Researcher: The target is a DUF4364 domain-containing protein from Eubacteriales.

Target sequence: MDNHTFDEGIDPGGLRSRNEIQLLVCYLLSGIDEKITRAQLCEISLDKGLANYFEINQAISDLTANGSVCSDFVDCEEYLSITEKGRSSSKTLESQLPKSIREKAINAAIKMLTLARSKRENTVEVEKLPEGGFNVTFCVSDPKAQLMRLTVFVADEMQVETVKNNFYEDPVKLYSGIIASLTV

Starting binder sequence: MEGFYRGLERTLDRAVAAAPPDKREAARKRAVVLKKEARQFVLHVDLGRAAEMFEQYLGNFAPHIRALEELAGTDTLFPEFRAEKRRHLH

Backbone model:
């Protein structure tokens, strides 16, 4: 049985106040030029010990209510972005966050940007065929070049979702496995 | 806490089923979010404060809850919680 409290997952020296957690959220979202999901923000905060699940979600709710954060619901996901109000508040008040916390937030933003770029560079395109079935094209890239473009026929829509999900879990594995097979 | 999650899941599934056919897919999408966050709630809850922390869950995801209530044509998705909260305010 899990007996943890609201402060579960906070490392020594982590954030303790509601205002500091709100400022952290604004700081993270200001450092990221793209929308991220509520789940992604929570995961970064939990993994870095910056706040617990309930604290971060309360901060998101408070910031959305006061107009500092915009929430946009698209296809089962809640996307968060900073507003001009939230960006201004973050910039004005950033010195109130301890330097160690700002460094953790910067590192979390860098990891989030790296992840977002990875998903942009490792894409799946689906073409429904007039005769039935689908062509599913997997693209694996790095910033300099496309590494692989692989098209496979997939017979039904359920299989399309399965191969997409498996690819996104580890796109480099597919590329590496093909290269290994071809260079034996 | 598995029994709590299953009860919440059943409540959400009933709300989706109650939605008119033309609103049912939108209701399902809201229920997906609420179920995902209910799993996170169960994972992180302190059982000694479960009622208080569930109130926070309802508040934190109120836009999704209200959207689902509107789509399903109800305003009483979690009536037991609302009755208990009213008692504490008196």
């Amino acid at each position: 049985m899990d007996n943890h409290t609201f402060d579960e997952g906070i490392d020594p020296g982590g954030l303790r106040s509601r205002n500091e957690i709100q400022l952290l959220v604004c700081y993270l979202l200001s450092g990221i030029d793209e929308k991220i999901t509520r789940a992604q923000l929570c995961e970064i905060s939990l993994d870095k010990g910056l706040a617990n699940y309930f604290e971060i979600n309360q901060a998101i709710s408070d910031l959305t209510a006061n107009g500092s954060v915009c929430s946009d619901f698209v296809d089962c996901e809640e996307y968060l972005s900073i507003t001009e109000k939230g960006r201004s508040s973050s910039k004005t008040l950033e010195s109130q966050l301890p330097k160690s916390i700002r460094e953790k937030a910067i590192n979390a933003a860098i990891k989030m940007l790296t992840l977002a770029r990875s998903k942009r560079e490792n894409t799946v395109e689906v073409e429904k065929l007039p005769e039935g079935g689908f062509n599913v094209t997997f693209c694996v890239s790095d910033p300099k070049a496309q590494l692989m473009r692989l098209t496979v026929f997939v017979a039904d829509e359920m299989q399309v979702e399965t191969v997409k999900n498996n690819f996104y879990e580890d796109p480099v594995k597919l590329y590496s496995g093909i290269i290994a097979s071809l260079t034996v | 806490m598995e029994g709590f999650y299953r009860g919440l899941e059943r409540t959400l599934d009933r709300a989706v089923a109650a939605a008119p056919p033309d609103k049912r897919e939108a209701a399902r999408k809201r229920a997906v979010v609420l179920k995902k966050e209910a799993r996170q709630f169960v994972l992180h809850v302190d059982l000694g404060r479960a009622a208080e922390m569930f109130e926070q869950y309802l508040g934190n995801f109120a836009p999704h809850i209200r959207a689902l209530e509107e789509l399903a044509g109800t305003d009483t998705l979690f009536p037991e919680f609302r009755a208990e909260k009213r008692r504490h305010l008196h």

All structures and binding effects discussed here are computed predictions, not measurements.

Binder Q40, in helix 2, rests against target Y53. What does Q40I do?

Modeller: Predicted affinity decreases sharply, so Q40 stays. The mutant has no reliably modelled placement on the target. Isoleucine branches close to the backbone, which may suit this helical site poorly.

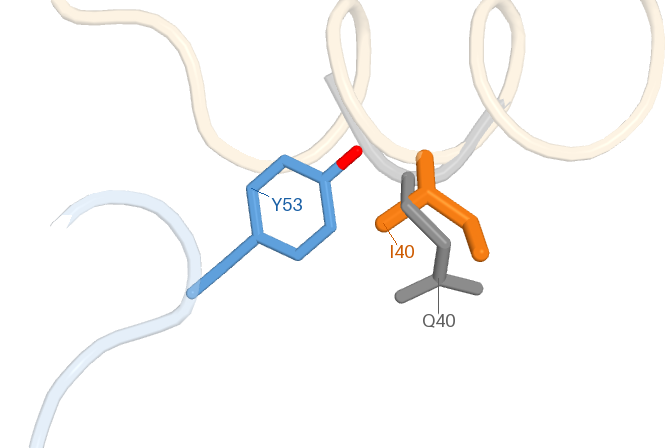
Q40I beside target Y53, with the old side chain in gray, the new one in orange and the target residue in blue. Throughout, dashed lines are the polar contacts of just the one model drawn; the text counts only contacts that most of the models share.

Researcher: Binder E37, also in helix 2, hydrogen-bonds with target Y53, including through a backbone contact. How does E37I fare?

Modeller: It is strongly disfavored by the calculation and is dropped. No trustworthy binding arrangement emerges. A hydrocarbon side chain cannot accept hydrogen bonds, so a polar anchor is probably lost.

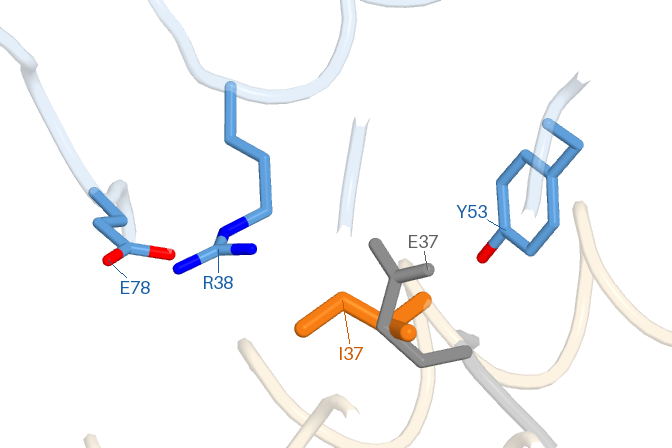
E37I with target R38, Y53 and E78.

Researcher: Binder V45 sits in a loop and only grazes target F54. What about V45M?

Modeller: Predicted affinity is essentially unchanged, and valine stays. Methionine also just brushes F54, suggesting that its extra length finds little to bury against.

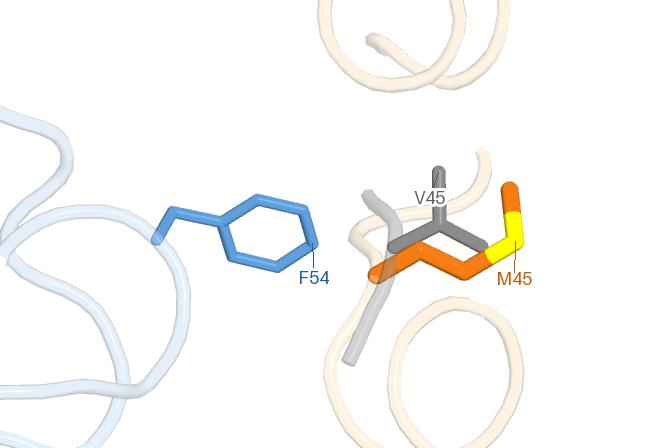
V45M near target F54.

Researcher: E37L puts leucine in place of the glutamate bonded to target Y53. What happens?

Modeller: Predicted affinity is far lower, leaving the starting design as the incumbent. The complex cannot be modelled with confidence. Leucine suits helices better than isoleucine, so their shared problem is more likely the loss of glutamate's polar, charged group.

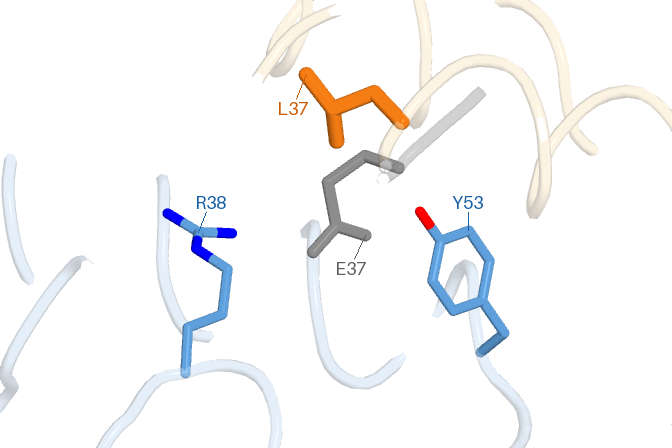
E37L superimposed on the earlier design's pose, with target R38 and Y53.

Researcher: And Q40V, replacing the glutamine that lies against target Y53?

Modeller: That is expected to hurt badly and is not kept. Its placement is too uncertain to assign contacts. Like isoleucine, valine is beta-branched and has less reach than glutamine, and either feature could be responsible.

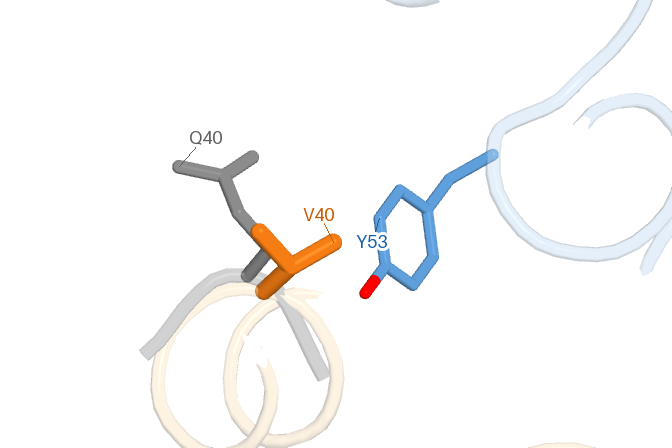
Q40V overlaid on the earlier design's pose, beside target Y53.

Researcher: Binder V33, in helix 2, touches target F73 and C76. What follows from V33F?

Modeller: Predicted affinity increases, and this design becomes the incumbent. F33 meets target F73, E77 and E78, so the larger ring plausibly covers these strand residues more fully. Elsewhere, binder F41 gains contact with target Y53, while binder K29 loses contact with target F73 and binder E37 loses its backbone hydrogen bond with Y53.

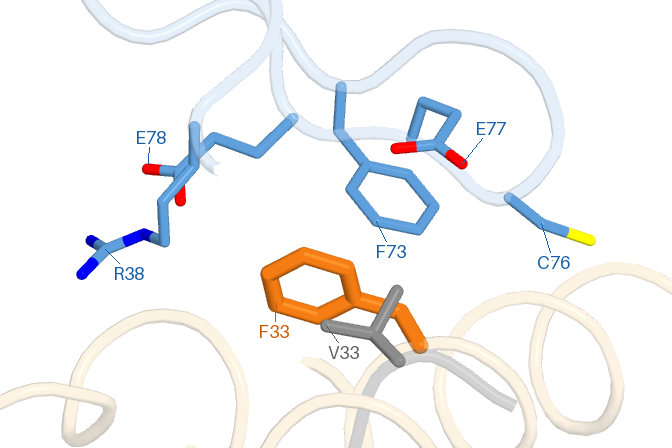
V33F among target R38, F73, C76, E77 and E78.

Researcher: On that background, binder K36 in helix 2 forms a salt bridge with target E77. How does K36R compare?

Modeller: The calculation favors it, so it joins V33F in the incumbent. Arginine keeps the salt bridge and adds a hydrogen bond to the backbone of target C76. Its broad guanidinium group probably lets it serve both partners. The backbone bond between binder E37 and target Y53 also returns, and binder H44 picks up packing against target F54.

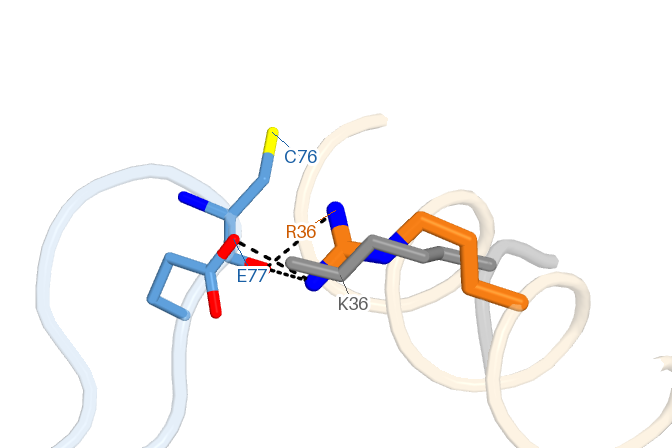
K36R with target C76 and E77.

Researcher: In helix 3, binder F61 leans on target R38. What does F61H give?

Modeller: There is no appreciable change in predicted affinity, so F61 remains. Histidine still touches R38, and hydrogen bonds appear from binder Q56 to target Q58 and from binder N60 to target S61. The contacts do not explain why these bring no benefit.

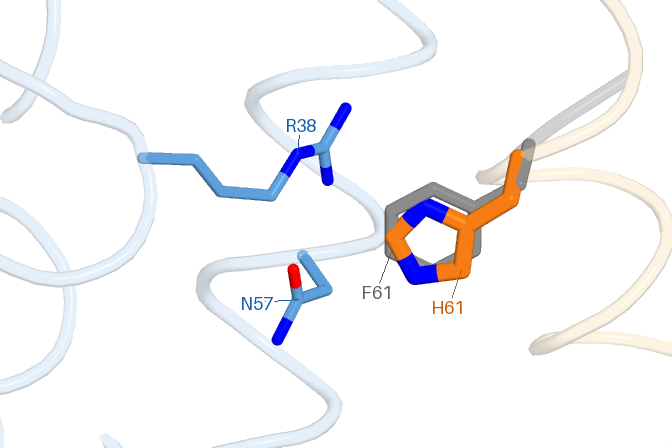
F61H beside target R38 and N57.

Researcher: What if that ring against target R38 becomes a flexible chain, with F61M?

Modeller: The calculation has no real preference, and the incumbent stands. Methionine lies against R38 too, suggesting that this contact needs some bulk but not necessarily a ring.

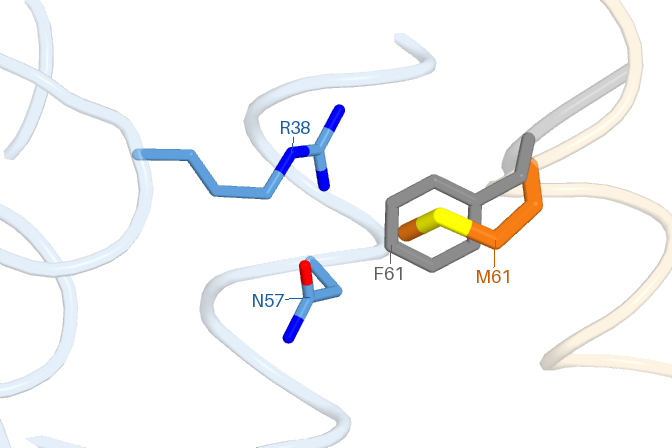
F61M beside target R38 and N57.

Researcher: Binder Y57, in helix 3, makes no consistent contact with the target. What is the effect of Y57W?

Modeller: Predicted affinity is higher, and the incumbent is now V33F/K36R/Y57W. Tryptophan both presses against target Y53 and hydrogen-bonds to it. The larger indole, with its NH donor, likely spans a gap that tyrosine cannot. Binder Q56 also gains a hydrogen bond to target Q58, and binder N60 comes against target S61.

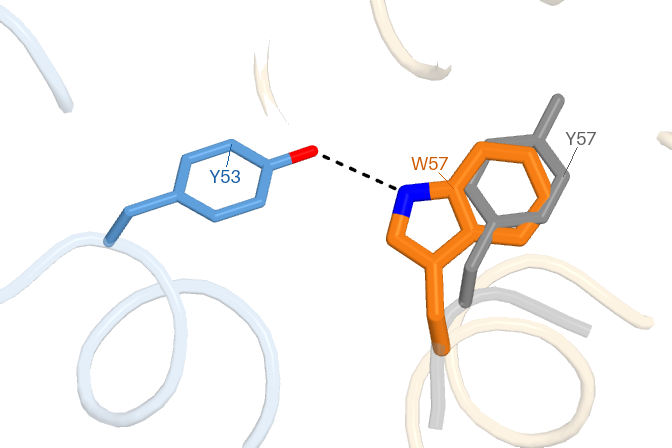
Y57W with target Y53.

Researcher: Binder N60, in helix 3, now hydrogen-bonds to target Q58 and touches both it and S61. How about N60Y?

Modeller: It is expected neither to help nor to hurt, so N60 is retained. Tyrosine hydrogen-bonds to the backbone of target F54 and contacts F54, N57 and Q58. However, neither it nor binder Q56 now hydrogen-bonds to Q58, so gains and losses may cancel.

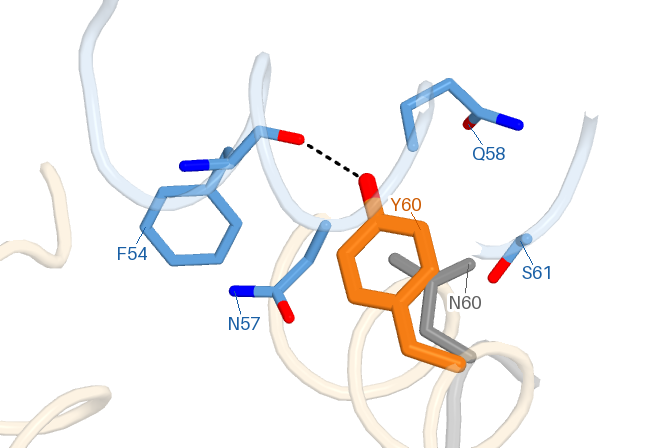
N60Y with target F54, N57, Q58 and S61, the old binder superimposed on the new pose.

Researcher: Binder Q40 still rests on target Y53. Where does Q40Y land?

Modeller: About level with the incumbent in predicted affinity, and it is not adopted. Tyrosine preserves the Y53 contact, while target F54 gains packing from binder V45 and loses it from binder H44. Glutamine itself thus seems dispensable, and the trouble with isoleucine and valine may be their shape.

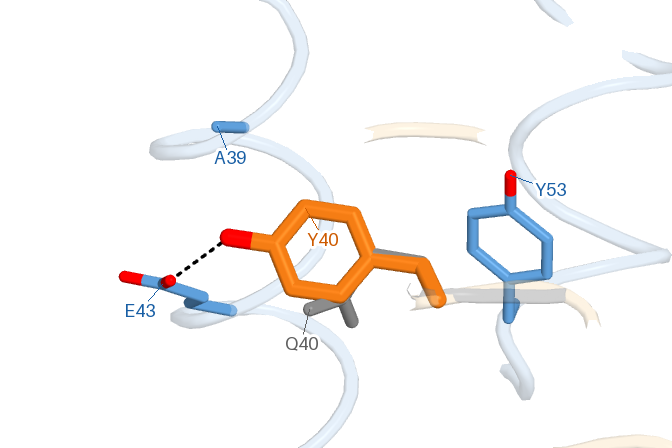
Q40Y with target A39, E43 and Y53, the old binder overlaid on the new pose.

Researcher: Binder Q56, in helix 3, hydrogen-bonds to target Q58. What comes of Q56H?

Modeller: Predicted affinity hardly moves, so glutamine stays. Histidine trades that bond for contact with target F6, which binder R49 now touches too. Binder D46 also ends up near target E8, and repulsion between these acids may help offset the added packing.

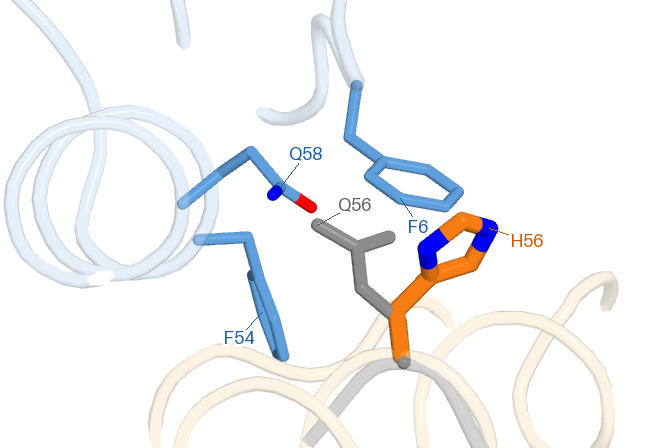
Q56H among target F6, F54 and Q58.

Researcher: In helix 2, binder K29 makes a salt bridge with target D75 and touches C76. What does K29N change?

Modeller: The calculation rates the designs about equally, and K29 is kept. Asparagine sits against both target loop residues without the salt bridge. That charge pair may contribute little, as is common when water competes for the charges.

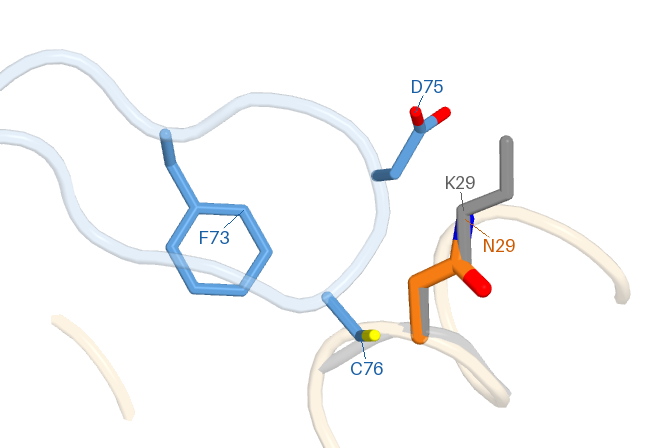
K29N with target F73, D75 and C76, the old binder aligned to the new pose.

Researcher: Returning to binder N60, with its hydrogen bond to target Q58 and contact with S61, how does N60H do?

Modeller: Predicted affinity stays about the same, so the incumbent holds. Histidine touches target N57 and Q58 and hydrogen-bonds to Q58, while binder Q56 loses its own bond to that residue. As with tyrosine, this looks like an even exchange.

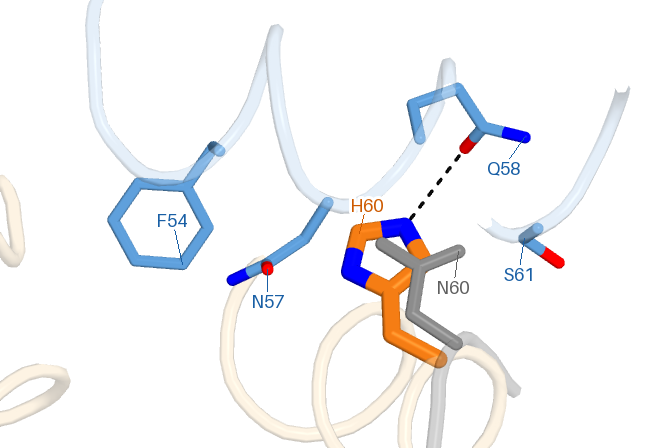
N60H with target F54, N57, Q58 and S61.

Researcher: Which design is best overall?

Modeller: V33F/K36R/Y57W, whose predicted affinity is far higher than that of the starting design and whose interface is modelled with confidence.

Final binder sequence: MEGFYRGLERTLDRAVAAAPPDKREAARKRAVFLKREARQFVLHVDLGRAAEMFEQWLGNFAPHIRALEELAGTDTLFPEFRAEKRRHLH

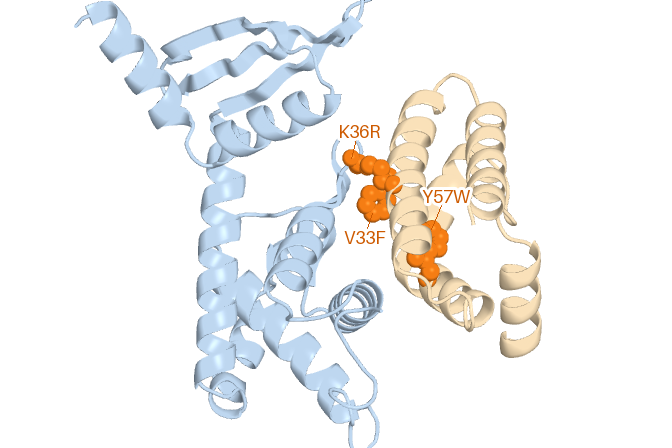
The whole final complex, with the target in pale blue, the binder in pale orange and side chains that differ from the start as orange spheres.

Researcher: What does this target want from a binder?

Modeller: The predictions favor a binder whose helices 2 and 3 engage two main patches. For the target stretch from F73 to E78, they prefer a large aromatic side chain at binder position 33 and an arginine at 36 that reaches both target E77 and the C76 backbone.

Around target Y53, they favor a hydrogen-bonding glutamate at binder position 37, glutamine or tyrosine at 40, and tryptophan at 57 for combined packing and hydrogen bonding. Binder F41, H44 and M53 cover neighboring target F54, although no mutation tests their contribution.

Binder positions 29, 45, 56, 60 and 61 tolerate the substitutions tried without a predicted gain, even where new contacts appear. The changes to avoid are isoleucine or leucine at 37 and the beta-branched isoleucine or valine at 40, each of which sharply lowers predicted affinity.